Biochemist: What is the target, and where is the site?

Structural biologist: It is a C-methyltransferase domain-containing protein from Okeania, possibly just one domain of it. The site is mostly helical, with neighbouring loops and a strand. All structures and binding effects here are predicted, not measured.

Biochemist: The target sequence is: MGAVPATTSAKEESKIISEVENIGDGAVKFNHLFNQLINKWQQKFDEITKKHQKVVVWGAGSKGVTFLTLFKKYNDIEYVVDLNSRKQGMYIGGAGQKIVSPEFLKDYQPEIIIIMNPIYEQEIRQLTYHLGLKSEFILV

The binder, a nanobody, starts as: DVQLQASGGGSVQAGGSLRLSCVASQNIENAFSVGWYRQVPGSQRERVALIVVTVIDYAGSVEGRFTISRDNAKNSIYLQMNNLKPEDSAVYYCRALHDGEYWGQGTQVTVSS

Predicted structure:
């Protein structure tokens, strides 16, 4: 659209049409990216199931709840880790996972920890190392 | 947003002591980590001492000389610095990792020979 010849009225109409097309393209791109995300995680969960690996999610905030709800049918995740003591012992609404403390992982020994908020990655690695875990980490 | 106010810096001769304080504007008892970093001009900030949940972690260069502590009732984090050396000279920043990453404005520590 950058080469469209300029007249006051025609140029304005062309710009408006281009902005409508961009809005439509944005919706198409969103659906494509969402489906790619779904397929990526379905494949990851299939691999986890084939290897009989235990998985936990770290973070029971809105992102974690959305993730667990979205992928409920594709995994057997039983536990979500959260540091907030007010959440521990409660269950994820709809999805049904129990919210546990990091100390629970000493006994559970998950092979995989999915980190919902990457800003916490280094602290999670330090804490789990202290707890004696040898888990693999996946960032979302 | 959490605001952090660091204080307690100053000038001291080698072998001396200083105590840094950092006061948070809100309760940070449930922060994932709290601690201290330092920075010399032209370098990246480096870890000095952290409390990660219940685990305390010191940089090797300060272990045995520095002690981190906290007072949750006062929303405060402290760094007791003993046996100071010229290489400890830096701006010291407190940090809290809570619902986000928050930094204090820094307090200058200068150790003269």
């Amino acid at each position: 659209m950058g080469a469209v010849p300029a007249t006051t009225s025609a140029k304005e109409e062309s710009k408006i049409i281009s902005e409508v097309e961009n809005i439509g393209d944005g919706a198409v791109k969103f659906n494509h990216l969402f489906n790619q995300l779904i397929n990526k995680w379905q494949q990851k969960f299939d691999e986890i199931t084939k290897k009989h690996q235990k998985v936990v999610v770290w973070g029971a905030g809105s992102k974690g709840v959305t993730f667990l709800t979205l992928f409920k049918k594709y995994n057997d995740i039983e536990y979500v880790v959260d540091l907030n003591s007010r959440k521990q012992g409660m269950y994820i609404g709809g999805a049904g996972q129990k919210i546990v403390s990091p100390e629970f992982l000493k006994d559970y020994q998950p092979e995989i920890i999915i980190i919902m908020n990457p800003i916490y990655e280094q602290e999670i690695r330090q804490l789990t190392y202290h707890l004696g875990l040898k888990s693999e980490f996946i960032l979302v | 947003d959490v605001q952090l106010q660091a204080s307690g810096g100053g000038s001291v001769q080698a072998g001396g002591s200083l105590r840094l304080s950092c006061v948070a504007s809100q309760n940070i008892e449930n922060a994932f980590s709290v601690g201290w970093y330092r920075q010399v001009p032209g370098s990246q900030r480096e870890r000095v001492a952290l409390i990660v949940v219940t685990v305390i972690d010191y940089a090797g260069s300060v272990e045995g000389r520095f002690t981190i502590s906290r007072d949750n009732a006062k929303n405060s984090i402290y760094l007791q610095m003993n046996n100071l050396k010229p290489e400890d000279s830096a701006v010291y920043y407190c940090r809290a990792l809570h619902d986000g990453e928050y930094w204090g404005q820094g307090t200058q520590v200068t150790v003269s020979s």

Numbering sequentially along each chain, how do they meet?

Structural biologist: The target's E123 forms a salt bridge with binder R95 and a hydrogen bond with S33, and touches V52. Binder F32 rests against target W58, L83, Y120, E123 and I124, and binder L97 against I119, Y120 and E123. This design is our initial running best.

Biochemist: Help me understand how binder mutations F32N, R95L and D99W affect recognition.

Structural biologist: Predicted recognition suffers badly, and the candidate has no reliable pose. It gives up CDR1's aromatic packing and CDR3's salt bridge to E123, while adding bulk near target Y120. Any of these could contribute.

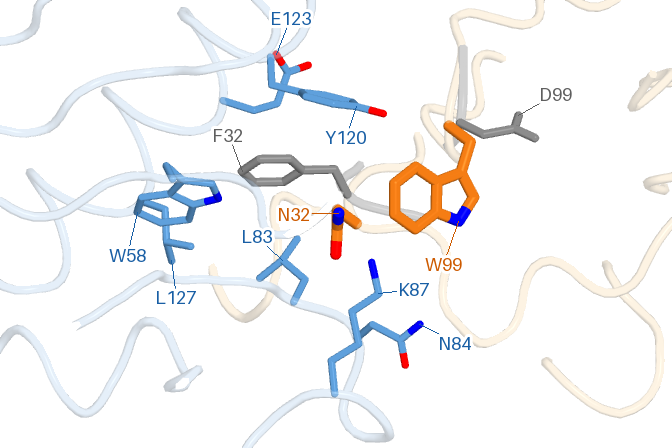
F32N and D99W overlaid on the earlier pose near target L83, Y120 and E123, with old side chains gray, new ones orange and target residues blue. Dashes in these pictures mark polar contacts in a single prediction; a bond that most other predictions lack is treated as absent in the text.

Biochemist: Could D57S, D99T and E101D weaken the interaction?

Structural biologist: Yes, the prediction is far weaker, with no dependable placement. The original acidic residues only graze target Q126, Y120 and I119, respectively, so their contacts don't explain the drop.

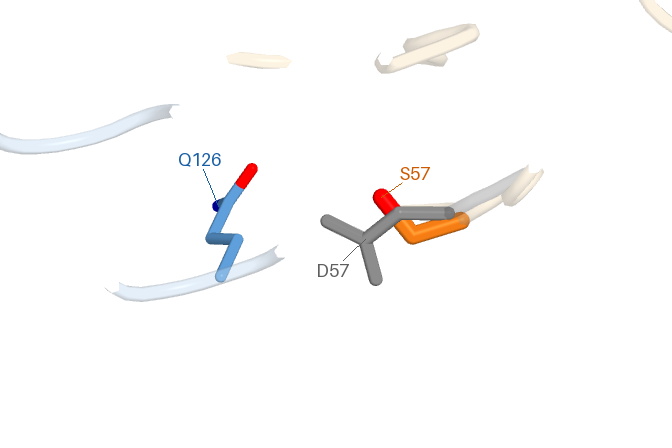
D57S overlaid on the earlier pose beside target Q126.

Biochemist: Following A31F and F32L, how does the binder compare with the running best?

Structural biologist: It is predicted to bind better and becomes the running best. In CDR1, L32 keeps target L83, Y120 and E123 but gives up W58 and I124. F31 brushes L83, where alanine had no steady contact, and binder N30 settles against target N84. Perhaps the loop sits better, though neither mutation is isolated.

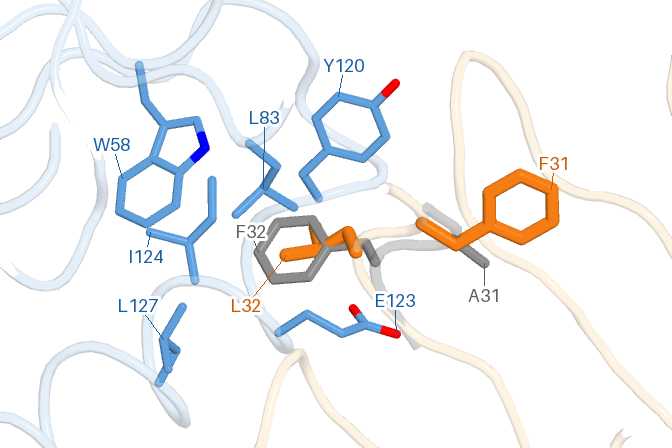
A31F and F32L near target W58, L83, Y120 and E123.

Biochemist: What's the binding verdict on F31V and L32F?

Structural biologist: Unfavorable: weaker predicted binding. F32 regains target I124, but V31 leaves L83. Binder N30 also loses N84, and V53 loses L127. A larger side chain at 32 apparently doesn't compensate for the losses around it.

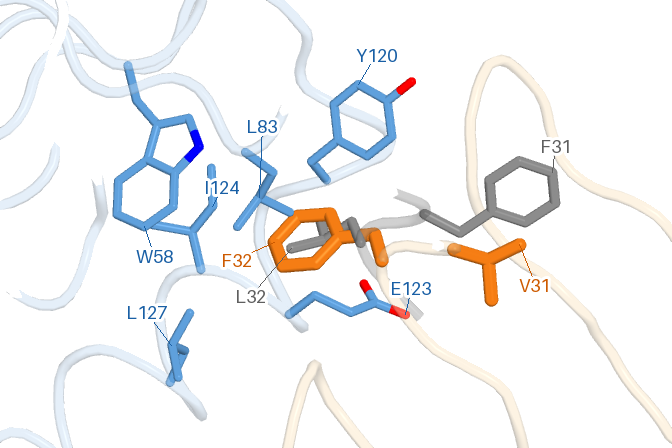
F31V and L32F near target L83, Y120 and I124.

Biochemist: How do V55I, D57L and D99E affect recognition?

Structural biologist: Recognition suffers in the model. In CDR2, I55 adds target L127 to valine's contact with H130, and L57 lies against Q126, which aspartate only skimmed. In CDR3, backbone hydrogen bonds to target Y120 form at E99 and G100, replacing the one from H98. That rearrangement may be costly, but the contacts alone don't settle it.

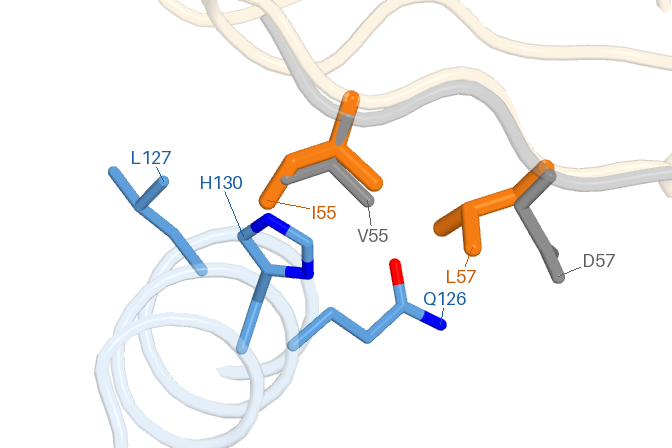
V55I and D57L beside target Q126, L127 and H130.

Biochemist: Might V52F, G100D and E101G weaken the interaction?

Structural biologist: Yes, probably severely; the model cannot place this candidate reliably. V52 sits against target E123, where a ring may be too bulky. The CDR3 mutations move a flexible glycine and a negative charge near target I119, which could also disturb the loop.

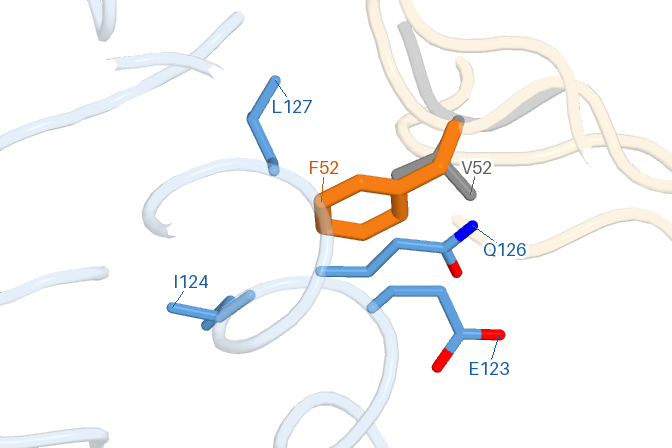
V52F overlaid on the earlier pose near target E123, Q126 and L127.

Biochemist: With L50N, V55I and D57L, how does binding compare?

Structural biologist: It is predicted to be better, so all three carry forward. Again I55 spans target L127 and H130, and L57 meets Q126. N50 lightly touches E123 and Q126, polar neighbours that may suit an amide; leucine only grazed Q126. The difference from the earlier candidate with I55 and L57 lies in gaining N50, keeping D99, or both.

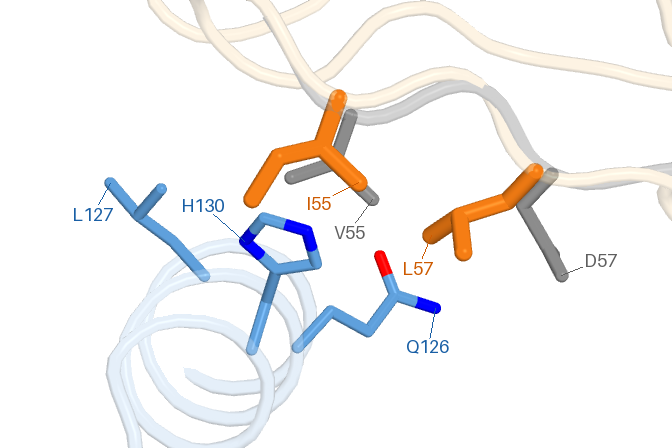
V55I and D57L against target Q126, L127 and H130.

Biochemist: And the verdict on L32K, S33K and G100W?

Structural biologist: Very unfavorable in the prediction, with no trustworthy pose. Lysines might seem suited to target E123, but L32 also contacts hydrophobic L83 and Y120, and little S33 sits right against E123. Buried charge or crowding could be responsible, as could tryptophan replacing glycine near target I119.

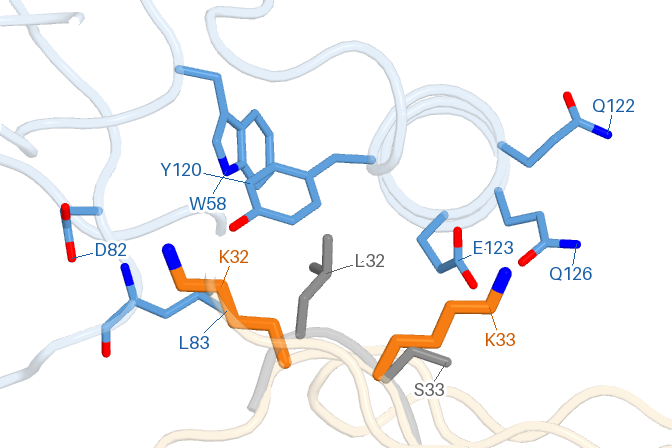
L32K and S33K overlaid on the earlier pose near target L83, Y120 and E123.

Biochemist: What do V52Y, L97F and D99I do to recognition?

Structural biologist: Modelled recognition falls sharply, leaving the pose uncertain. V52 and L97 both touch target E123, and aromatic rings may overfill that space. I99 also removes a charge near target N117 and Y120, so the cause stays open.

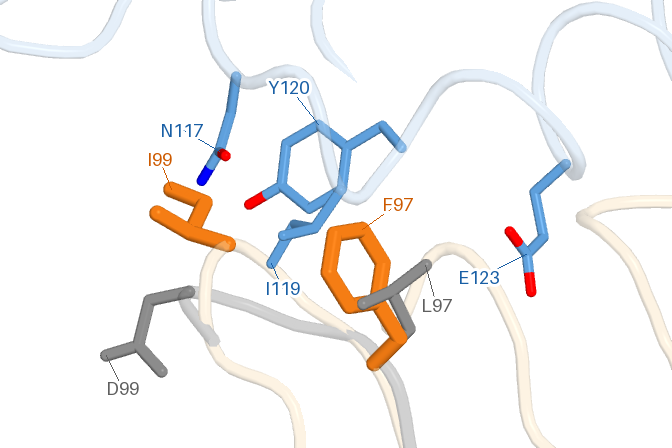
L97F and D99I overlaid on the earlier pose near target N117, I119 and Y120.

Biochemist: Could L32G, L97R and G100K weaken the interaction?

Structural biologist: Yes, greatly, by prediction, and no convincing pose emerges. G32 removes the side chain facing target L83 and Y120, while R97 and K100 bring charges toward hydrophobic I119. Both leucines probably supply nonpolar packing that these replacements cannot.

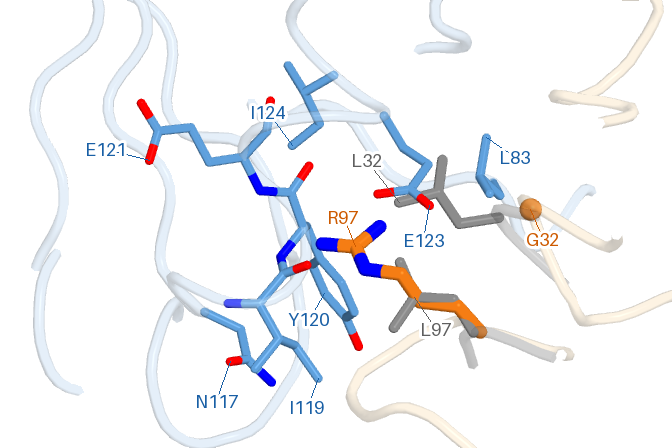
L32G and L97R overlaid on the earlier pose near target L83, I119 and Y120.

Biochemist: After N30S, F31V and S33G, how does the binder compare?

Structural biologist: It is expected to bind far worse. N30 loses its light contact with target L83, N84 and S85, position 31 leaves L83, and position 33 leaves E123. Binder N50 gains a hydrogen bond to Q126, apparently too little to offset trimming CDR1.

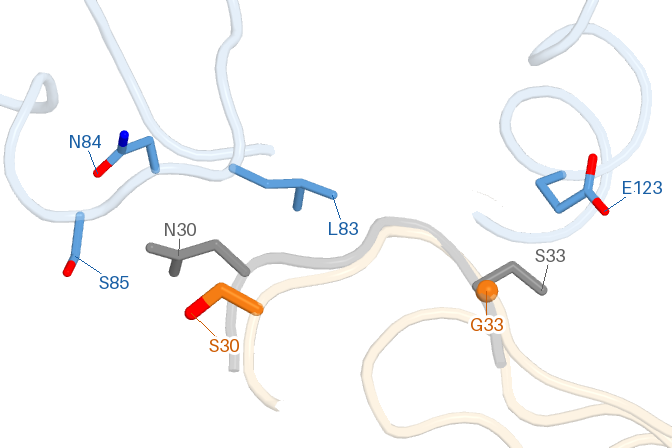
N30S and S33G near target L83, N84, S85 and E123.

Biochemist: What's the verdict on T54S, I56P and D99V?

Structural biologist: Favorable: stronger predicted binding, making this the running best. V99 forms backbone hydrogen bonds to target N117 and Y120, which aspartate only brushed, and binder N50 hydrogen-bonds to Q126. Binder H98 loses its Y120 bond, and V53 loses L127. S54 newly grazes target E103, while position 56 still makes no steady contact. Better backbone placement may help, but no mutation earns sole credit.

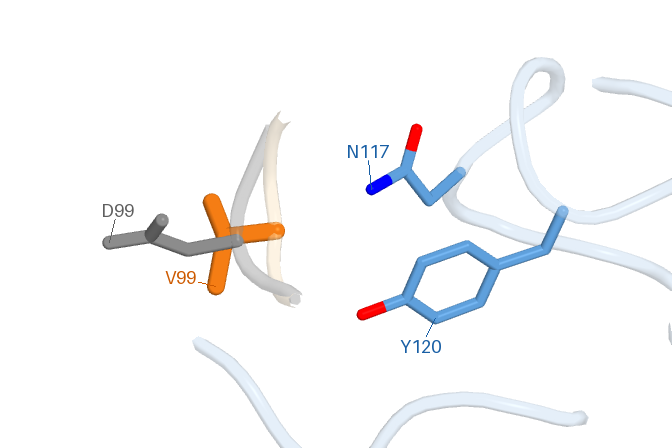
D99V beside target N117 and Y120.

Biochemist: How does recognition respond to L32T, S33L and V99I?

Structural biologist: It suffers heavily in the model, which finds no secure pose. T32 offers less nonpolar surface to target L83 and Y120, and L33 lacks the hydroxyl that bonds to E123. V99 bonds through its backbone, so isoleucine's role is unclear.

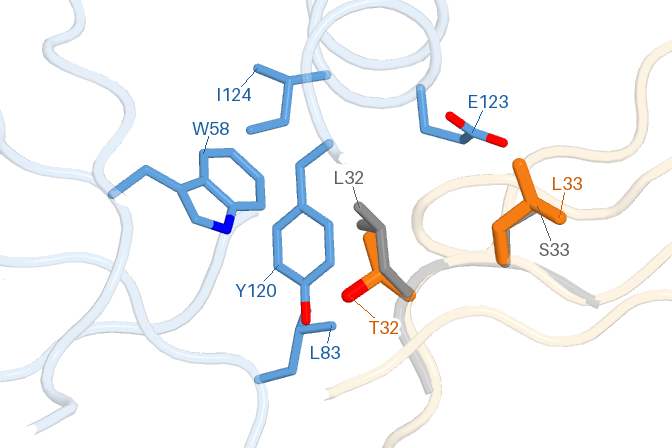
L32T and S33L overlaid on the earlier pose near target L83, Y120 and E123.

Biochemist: Could N30S and E101D weaken the interaction?

Structural biologist: Yes, they likely do. N30 rests against target N84, whereas the shorter serine only skims L83 and N84, and binder S33 loses its hydrogen bond to E123. Position 101 grazes target I119 either way, so the visible losses lie in CDR1.

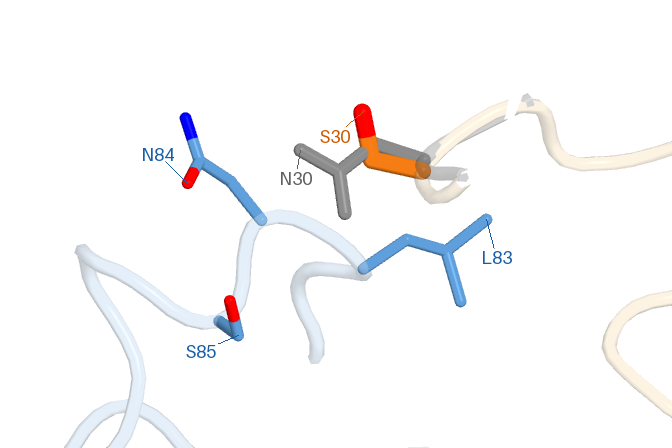
N30S beside target L83, N84 and S85.

Biochemist: Following N30M, S33I and S54N, how does binding compare?

Structural biologist: It is predicted to be far worse, without a credible pose. M30 replaces the amide beside target N84, and I33 replaces the hydroxyl at E123, putting nonpolar groups against polar partners. S54 has only a faint contact with target E103, offering little explanation.

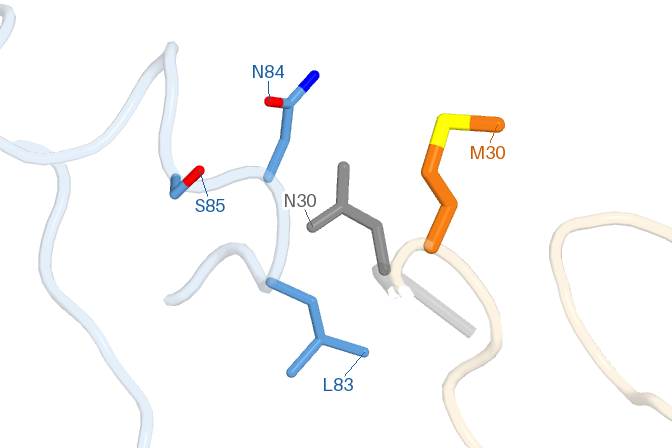
N30M overlaid on the earlier pose near target L83, N84 and S85.

Biochemist: Which design is best overall?

Structural biologist: The one carrying A31F, F32L, L50N, T54S, V55I, I56P, D57L and D99V. It is predicted to bind far better than the start, with a confidently modelled interface.

Its sequence is: DVQLQASGGGSVQAGGSLRLSCVASQNIENFLSVGWYRQVPGSQRERVANIVVSIPLYAGSVEGRFTISRDNAKNSIYLQMNNLKPEDSAVYYCRALHVGEYWGQGTQVTVSS

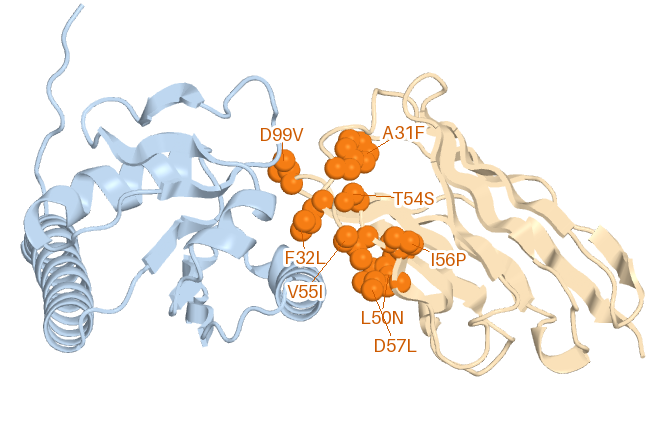
The final complex, with the target pale blue, the binder pale orange and side chains differing from the start as orange spheres.

Biochemist: So what does this target want from a binder?

Structural biologist: The predictions favor surrounding target E123 with binder R95 for a salt bridge, S33 for a hydrogen bond, and compact V52. They favor leucines at 32 and 97 against the patch formed by L83, I119 and Y120, with F31 and V53 near L83.

Around that core, they favor binder N30 against N84, I55 against L127 and H130, N50 and L57 at Q126, and a backbone at 99 that bonds to N117 and Y120.

They disfavor replacing S33, putting rings at 52 or 97, making 32 tiny, polar or charged, and losing R95. Those mutations always come with others, so each warning is an inference.